# Minibinder design against CbiG / cobalt-precorrin-3b C17-methyltransferase

The target is cobalamin biosynthesis protein CbiG / cobalt-precorrin-3b C17-methyltransferase from Cyanobacteriota.

Target sequence, possibly a single domain: MQLLWVGIGCRRGTSRELIESAIAQVLNQYGLCENQIVGVATVDRKSDETGLLEYCEAHQFPLSLFSVEELSAIVVPNPSIDRIGTPSVAEAAAILATGSNRLIVPKLVIENRVTIAIAPILDKLKSIDLAAEHEANCDRFTDFNL

Starting minibinder sequence: SIPEEAKALVDRYKAATKKHPEYAEYYDEFDRRLQEAAPTGKPSAQFKRDIETYVAIFGKEDKKEQRKLKAELKKLFAQ

In silico complex, binder last:
Amino acid sequence: MQLLWVGIGCRRGTSRELIESAIAQVLNQYGLCENQIVGVATVDRKSDETGLLEYCEAHQFPLSLFSVEELSAIVVPNPSIDRIGTPSVAEAAAILATGSNRLIVPKLVIENRVTIAIAPILDKLKSIDLAAEHEANCDRFTDFNL
Amino acid sequence: SIPEEAKALVDRYKAATKKHPEYAEYYDEFDRRLQEAAPTGKPSAQFKRDIETYVAIFGKEDKKEQRKLKAELKKLFAQ
Repeated sequence: MQLLWVGIGCRRGTSRELIESAIAQVLNQYGLCENQIVGVATVDRKSDETGLLEYCEAHQFPLSLFSVEELSAIVVPNPSIDRIGTPSVAEAAAILATGSNRLIVPKLVIENRVTIAIAPILDKLKSIDLAAEHEANCDRFTDFNL
Repeated sequence: SIPEEAKALVDRYKAATKKHPEYAEYYDEFDRRLQEAAPTGKPSAQFKRDIETYVAIFGKEDKKEQRKLKAELKKLFAQ
């Protein structure tokens, strides 16, 4: 099972309910399951966001907080245009939390309030991605005698 | 050193907890990373992140013990 870390950005005062529904929507859209999530990550300025804290506590997810300096050092696929010199919090936090250079879910903005990105721990899909480059997955590869 | 104490602490929690085979690959890789870094003296940012990731994976086994481990690691790194 591929384990995942969720990077989150949210506007100030975003409710737990919106955060929960946003994450559920993204998981469903990408065919992912909540039980794959091991943690949530964001910028340290979100340490007082009650909605995010309540979400993490209710789902028993550890919350990793990164400084703006740490996040700014990360190269992300979809940088924030609205914040000069600062990458997307969601993408940078997911990358930092996992040490991965790939996002399974690149930046998605939900309700103009929540930004979500998801990164893999020990990107197991790299092995699967190599097999998928031949299009036939391992089960069918033998059938085609490729 | 603090990294050696952190590794020993993680090892004790892991040894006391029944582990599911589906997480074995994660444990093997992070055990390797922590073992390589632990003798170096001062904990690097990467070592602390690897510890945090290990603890997060461990939470799939036992949330109560995860919280205890986090609390002990926090005290250790605050020294």

All structures and outcomes here are computed predictions, and binding has not been measured.

Step 1. With Y23->I + A56->V in the binder, the modelled interaction gets much weaker. Y23 rests against target M1 and L3, whereas the shorter isoleucine finds no lasting partner. V56 keeps alanine's contact with target V38 but trades W5 for P62. The binder shifts, and its Y26 loses a hydrogen bond to target Q2. Either mutation could be responsible, and the starting sequence remains the working design.

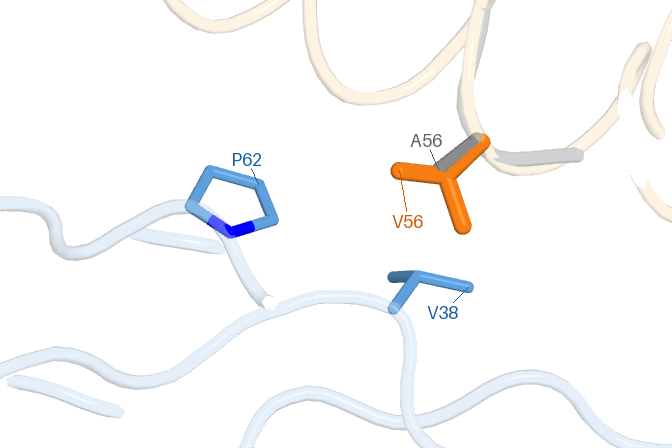
A56->V beside target V38 and P62, with the old binder laid onto the new pose, the old side chain in gray, the new one in orange and target residues in blue. These views use one predicted model apiece and draw its polar contacts as dashes; the text follows the consensus of the predictions, so the two can differ.

Step 2. E61->I + K63->R outperforms the working design in silico, and both mutations are carried forward. Binder position 61 has no steady contact with the target before or after. R63 lies against target Q60 as the lysine does, but without its steady hydrogen bond to the Q60 backbone. The contacts do not explain the gain.

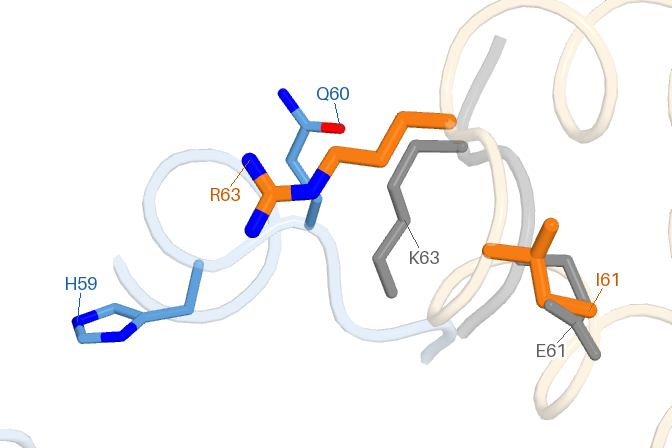
E61->I + K63->R, shown with target H59 and Q60.

Step 3. E25->V + Y26->D is expected to be a far weaker binder and is dropped. In the working design, E25 forms a salt bridge with target K124. Binder Y26 hydrogen-bonds to target Q2 and the backbone of M1 and L3, while nestling among L3, I121, L122 and K124. The variant cannot be placed reliably on the target, plausibly because valine lacks the charge and aspartate lacks the ring and its reach.

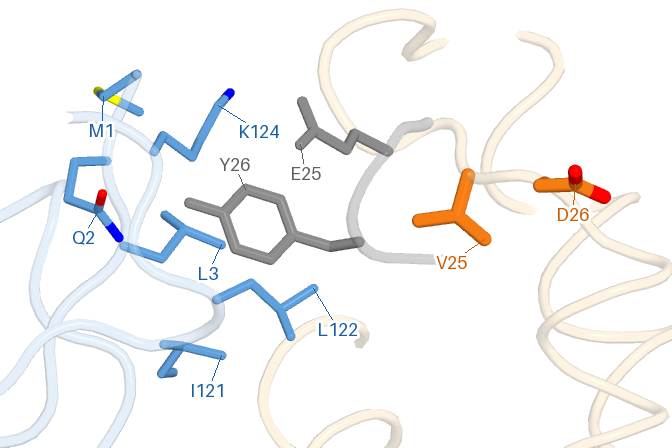
E25->V + Y26->D laid onto the earlier design's pose, with target M1, Q2, L3, I121, L122 and K124.

Step 4. E29->I + R63->Q underperforms in silico, so the working design stands. I29 touches target L122 just as the glutamate does, and Q63 stays against target Q60. Each mutation removes a charge, which may matter, but the contacts show no clear cause.

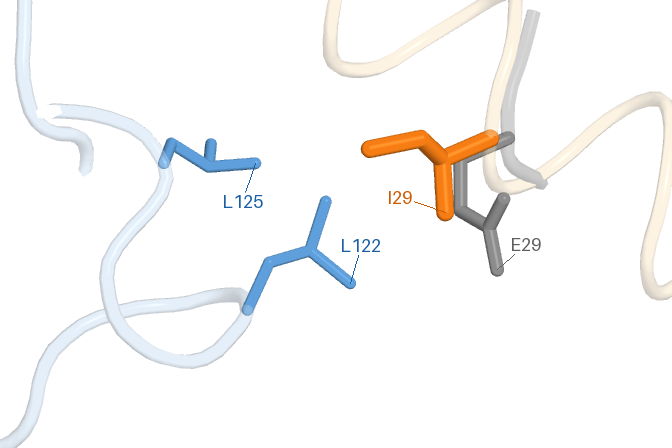
E29->I next to target L122 and L125.

Step 5. Y26->S + R49->F makes the modelled interaction much weaker and is not kept. No dependable binding geometry emerges. Serine is too small to fill the tyrosine's place among target L3, I121 and L122, while phenylalanine replaces an arginine that only grazes target L96. Together with step 3, this suggests that binder Y26 is an anchor, although neither step changes it alone.

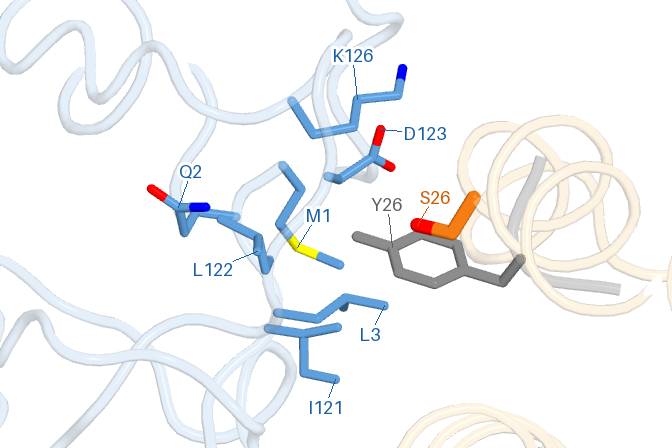
Y26->S with target M1, Q2, L3, I121, L122, D123 and K126.

Step 6. P43->A + T53->I is expected to be a stronger binder and becomes the working design. Position 43 lies in a binder loop, where neither residue holds a target contact. In helix 3, I53 keeps threonine's contact with target I121 and adds T98. Nearby, binder R49 now meets target F66 and hydrogen-bonds to S64 and the A97 backbone. Replacing a hydroxyl with more hydrocarbon may seat this helix better, though the loop change could also contribute.

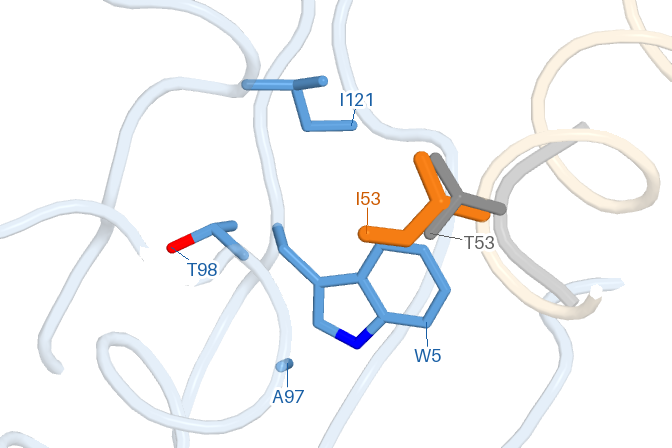
T53->I among target W5, A97, T98 and I121.

Step 7. The modelled interaction gets weaker with I53->L + A56->V, and neither mutation is retained. L53 meets target W5 in place of T98 and I121, while V56 adds target P62 to W5 and V38. The binder moves, losing the salt bridge from its E25 to target K124 and the hydrogen bond from its Y26 to target Q2. The pose also shifts in step 1, so valine may be too bulky at 56, but each case includes a second mutation.

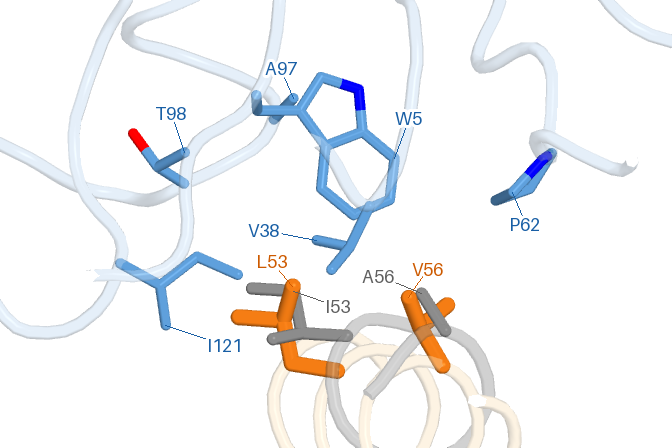
I53->L + A56->V with target W5, V38, P62, A97, T98 and I121.

Step 8. A16->K + Q35->D leaves the modelled interaction essentially unchanged, and the pair is not adopted. These positions, in binder helices 1 and 2, make no lasting target contact in either form, which fits the lack of effect.

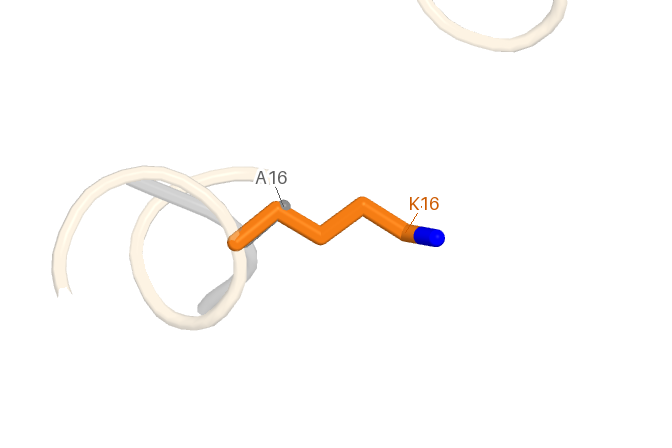
A16->K, with no target residue near enough to draw.

Step 9. E29->M + R49->W underperforms by a wide margin in silico and is discarded. M29 still touches target L122. W49 keeps the contacts with target F66 and A97, including the backbone hydrogen bond, but lacks arginine's bond to S64. The binder shifts, and its E25 and Y26 part from target K124, as its F30 does from target L122. A rigid indole may fit here only by displacing the binder, though the loss of the E29 charge could matter too.

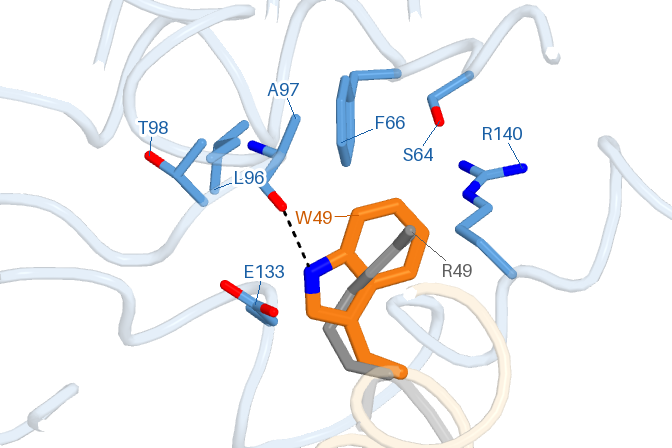
R49->W with target S64, F66, L96, A97, T98, E133 and R140, with the old binder laid onto the new pose.

Step 10. F30->L + K60->R performs about level with the working design in silico and does not replace it. The smaller L30 retains target L122 but no longer reaches I121. Like lysine, R60 donates hydrogen bonds to the target backbone at N35 and I37, although it leans on N35 instead of V38. Binder R49 trades target S64 and F66 for T98 and G99. Both mutations preserve the general character of the side chain, which may be why they are tolerated.

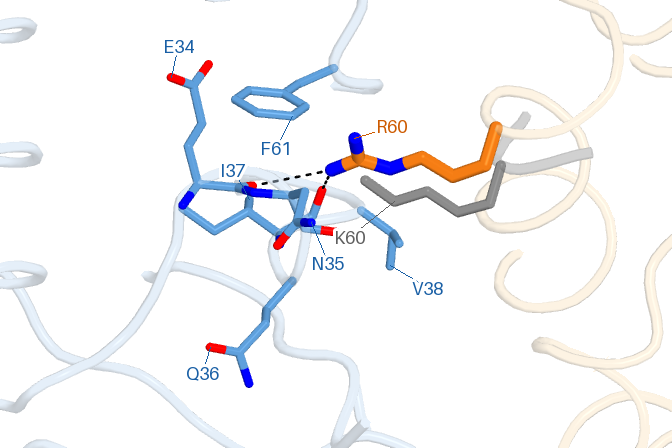
K60->R beside target E34, N35, Q36, I37, V38 and F61.

Step 11. R49->M + K60->I is expected to be a much weaker binder and is set aside. M49 lies against target W5, S64 and A97, and I60 against target L3 and V38. Neither side chain can donate hydrogen bonds, so those to target S64 and the backbone of A97, N35 and I37 disappear. Nonpolar contact apparently does not make up for them, even with a new bond from binder E52 to target S64.

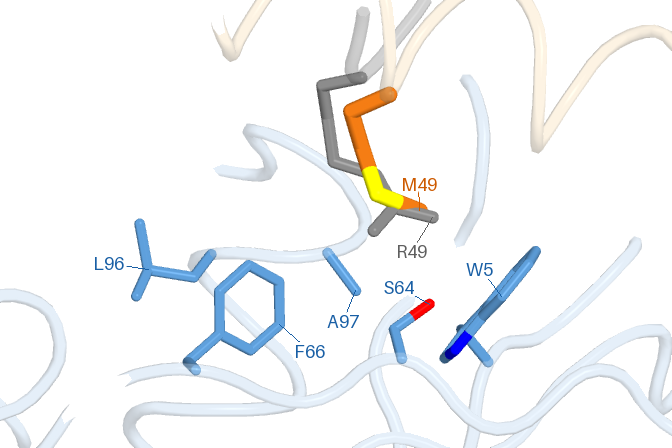
R49->M with target W5, S64, F66, L96 and A97.

Step 12. With Y27->F + Q35->D, the modelled interaction gets stronger, and both mutations join the working design. Neither helix 2 position steadily touches the target before or after, so the contacts offer no explanation. Q35->D also appears in the neutral step 8, which hints at an effect of F27 within the binder, but that mutation is not tested alone.

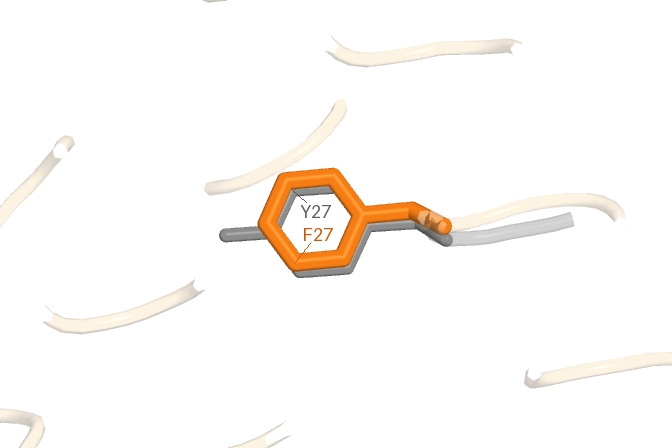
Y27->F, with no target residue close enough to show.

Step 13. R49->V + R63->T underperforms in silico and is not carried forward. V49 only brushes target residues L96 to G99, giving up F66 and the hydrogen bonds to S64 and A97. T63 scarcely reaches target Q60, and binder Y26 loses its bond to target Q2. Both replacements seem too short to span the gaps that arginine crosses.

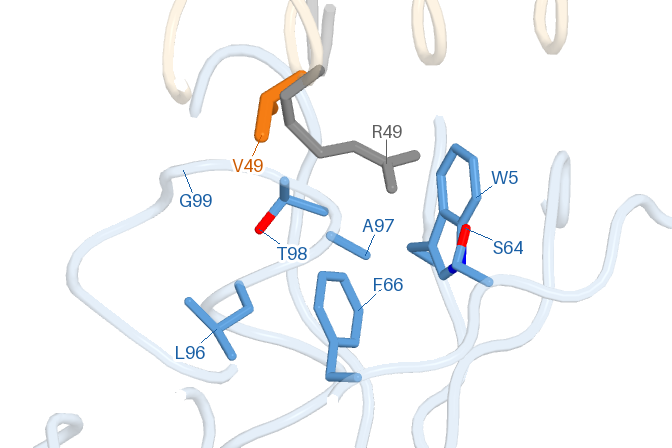
R49->V with target W5, S64, F66, L96, A97, T98 and G99.

Step 14. Y23->F + R63->F is expected to bind about as well as the working design, which stays in place. F23 covers target M1 and L3 as tyrosine does. Since isoleucine loses those contacts in step 1, the ring appears to matter more than the hydroxyl. F63 remains against target Q60, and binder R67 gains a salt bridge with target E57.

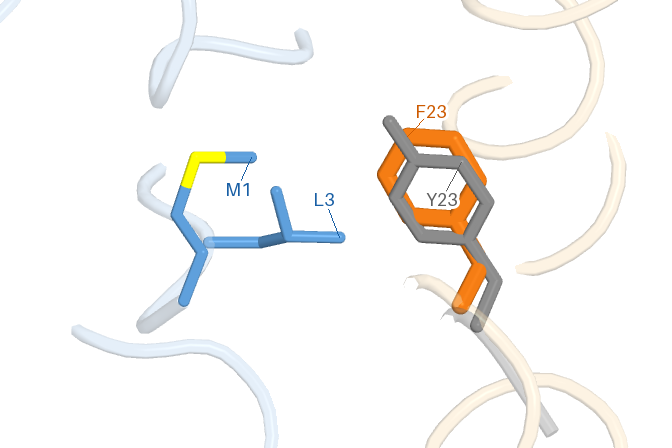
Y23->F beside target M1 and L3.

Step 15. I53->Q + K60->F weakens the modelled interaction and is dropped. Q53 still touches target I121 and forms hydrogen bonds to W5 and the backbone of A97 and T98. F60 sits against target L3, N35 and V38 but cannot supply lysine's bonds to the N35 and I37 backbone. That loss, or the cost of taking a polar amide out of water, may outweigh the new bonds.

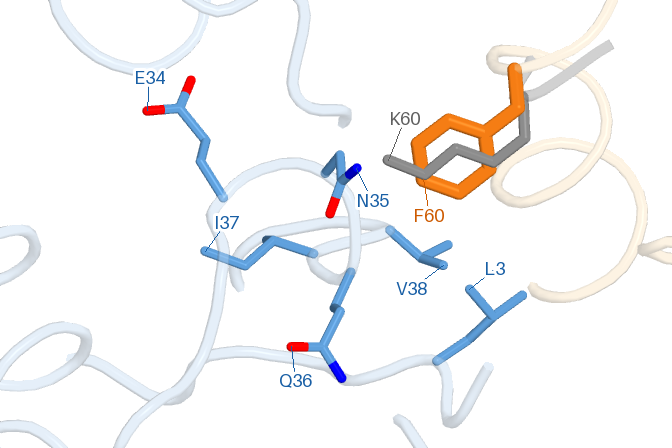
K60->F with target L3, E34, N35, Q36, I37 and V38.

Step 16. I53->V + A56->G underperforms heavily in silico, leaving the working design as it is. V53 touches target W5 and I121 but no longer T98. Without alanine's methyl group, G56 loses target W5 and only skims V38 and P62. Shrinking both side chains probably loosens the fit, and glycine may also destabilize helix 3.

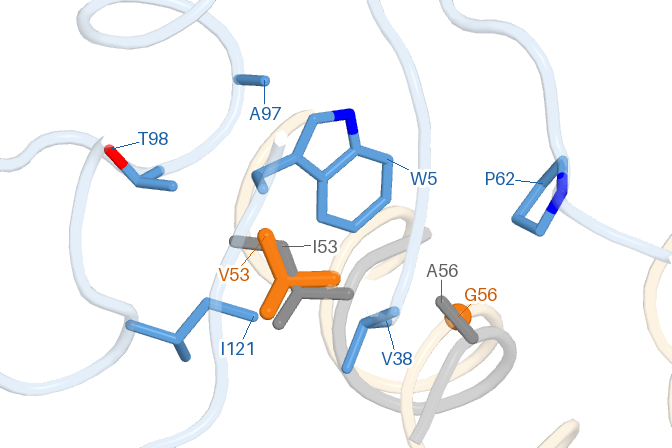
I53->V + A56->G with target W5, V38, P62, A97, T98 and I121.

The best design overall is the one from step 12, which carries Y27->F + Q35->D + P43->A + T53->I + E61->I + K63->R. It is expected to be a much stronger binder than the starting design, and its interface is predicted with confidence.

Final sequence: SIPEEAKALVDRYKAATKKHPEYAEYFDEFDRRLDEAAPTGKASAQFKRDIEIYVAIFGKIDRKEQRKLKAELKKLFAQ

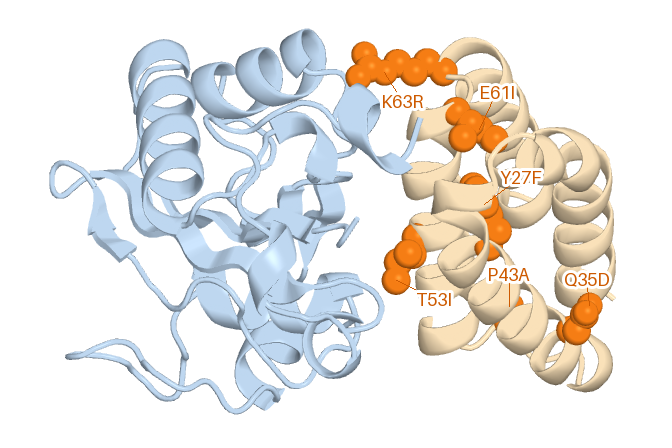
The whole final complex, with the target in pale blue, the binder in pale orange and the side chains that differ from the start as orange spheres.

On binder helix 2, the predictions favor aromatic side chains against the target patch formed by M1, L3, I121 and L122. Y26 appears central, combining ring contact with hydrogen bonds to the target's first residues. Position 23 accepts tyrosine or phenylalanine, and position 30 phenylalanine or leucine. Alongside them, E25 pairs with target K124 and E29 lies against target L122.

On helix 3, they favor long, positively charged hydrogen-bond donors on either side of a nonpolar center. R49 reaches target S64 and the A97 backbone, and lysine or arginine at 60 reaches the target backbone at N35 and I37. Between them, I53 fits against target T98 and I121, A56 against target W5 and V38, and I57 against target L3. On helix 4, arginine or phenylalanine at 63 can cover target Q60.

Because the mutations come in pairs, these preferences are inferences, and some predicted gains arise without any new contact. The predictions argue against small residues at 26, losing the ring at 23, nonpolar replacements at 49 or 60, and reshaping the I53 and A56 pair in either direction.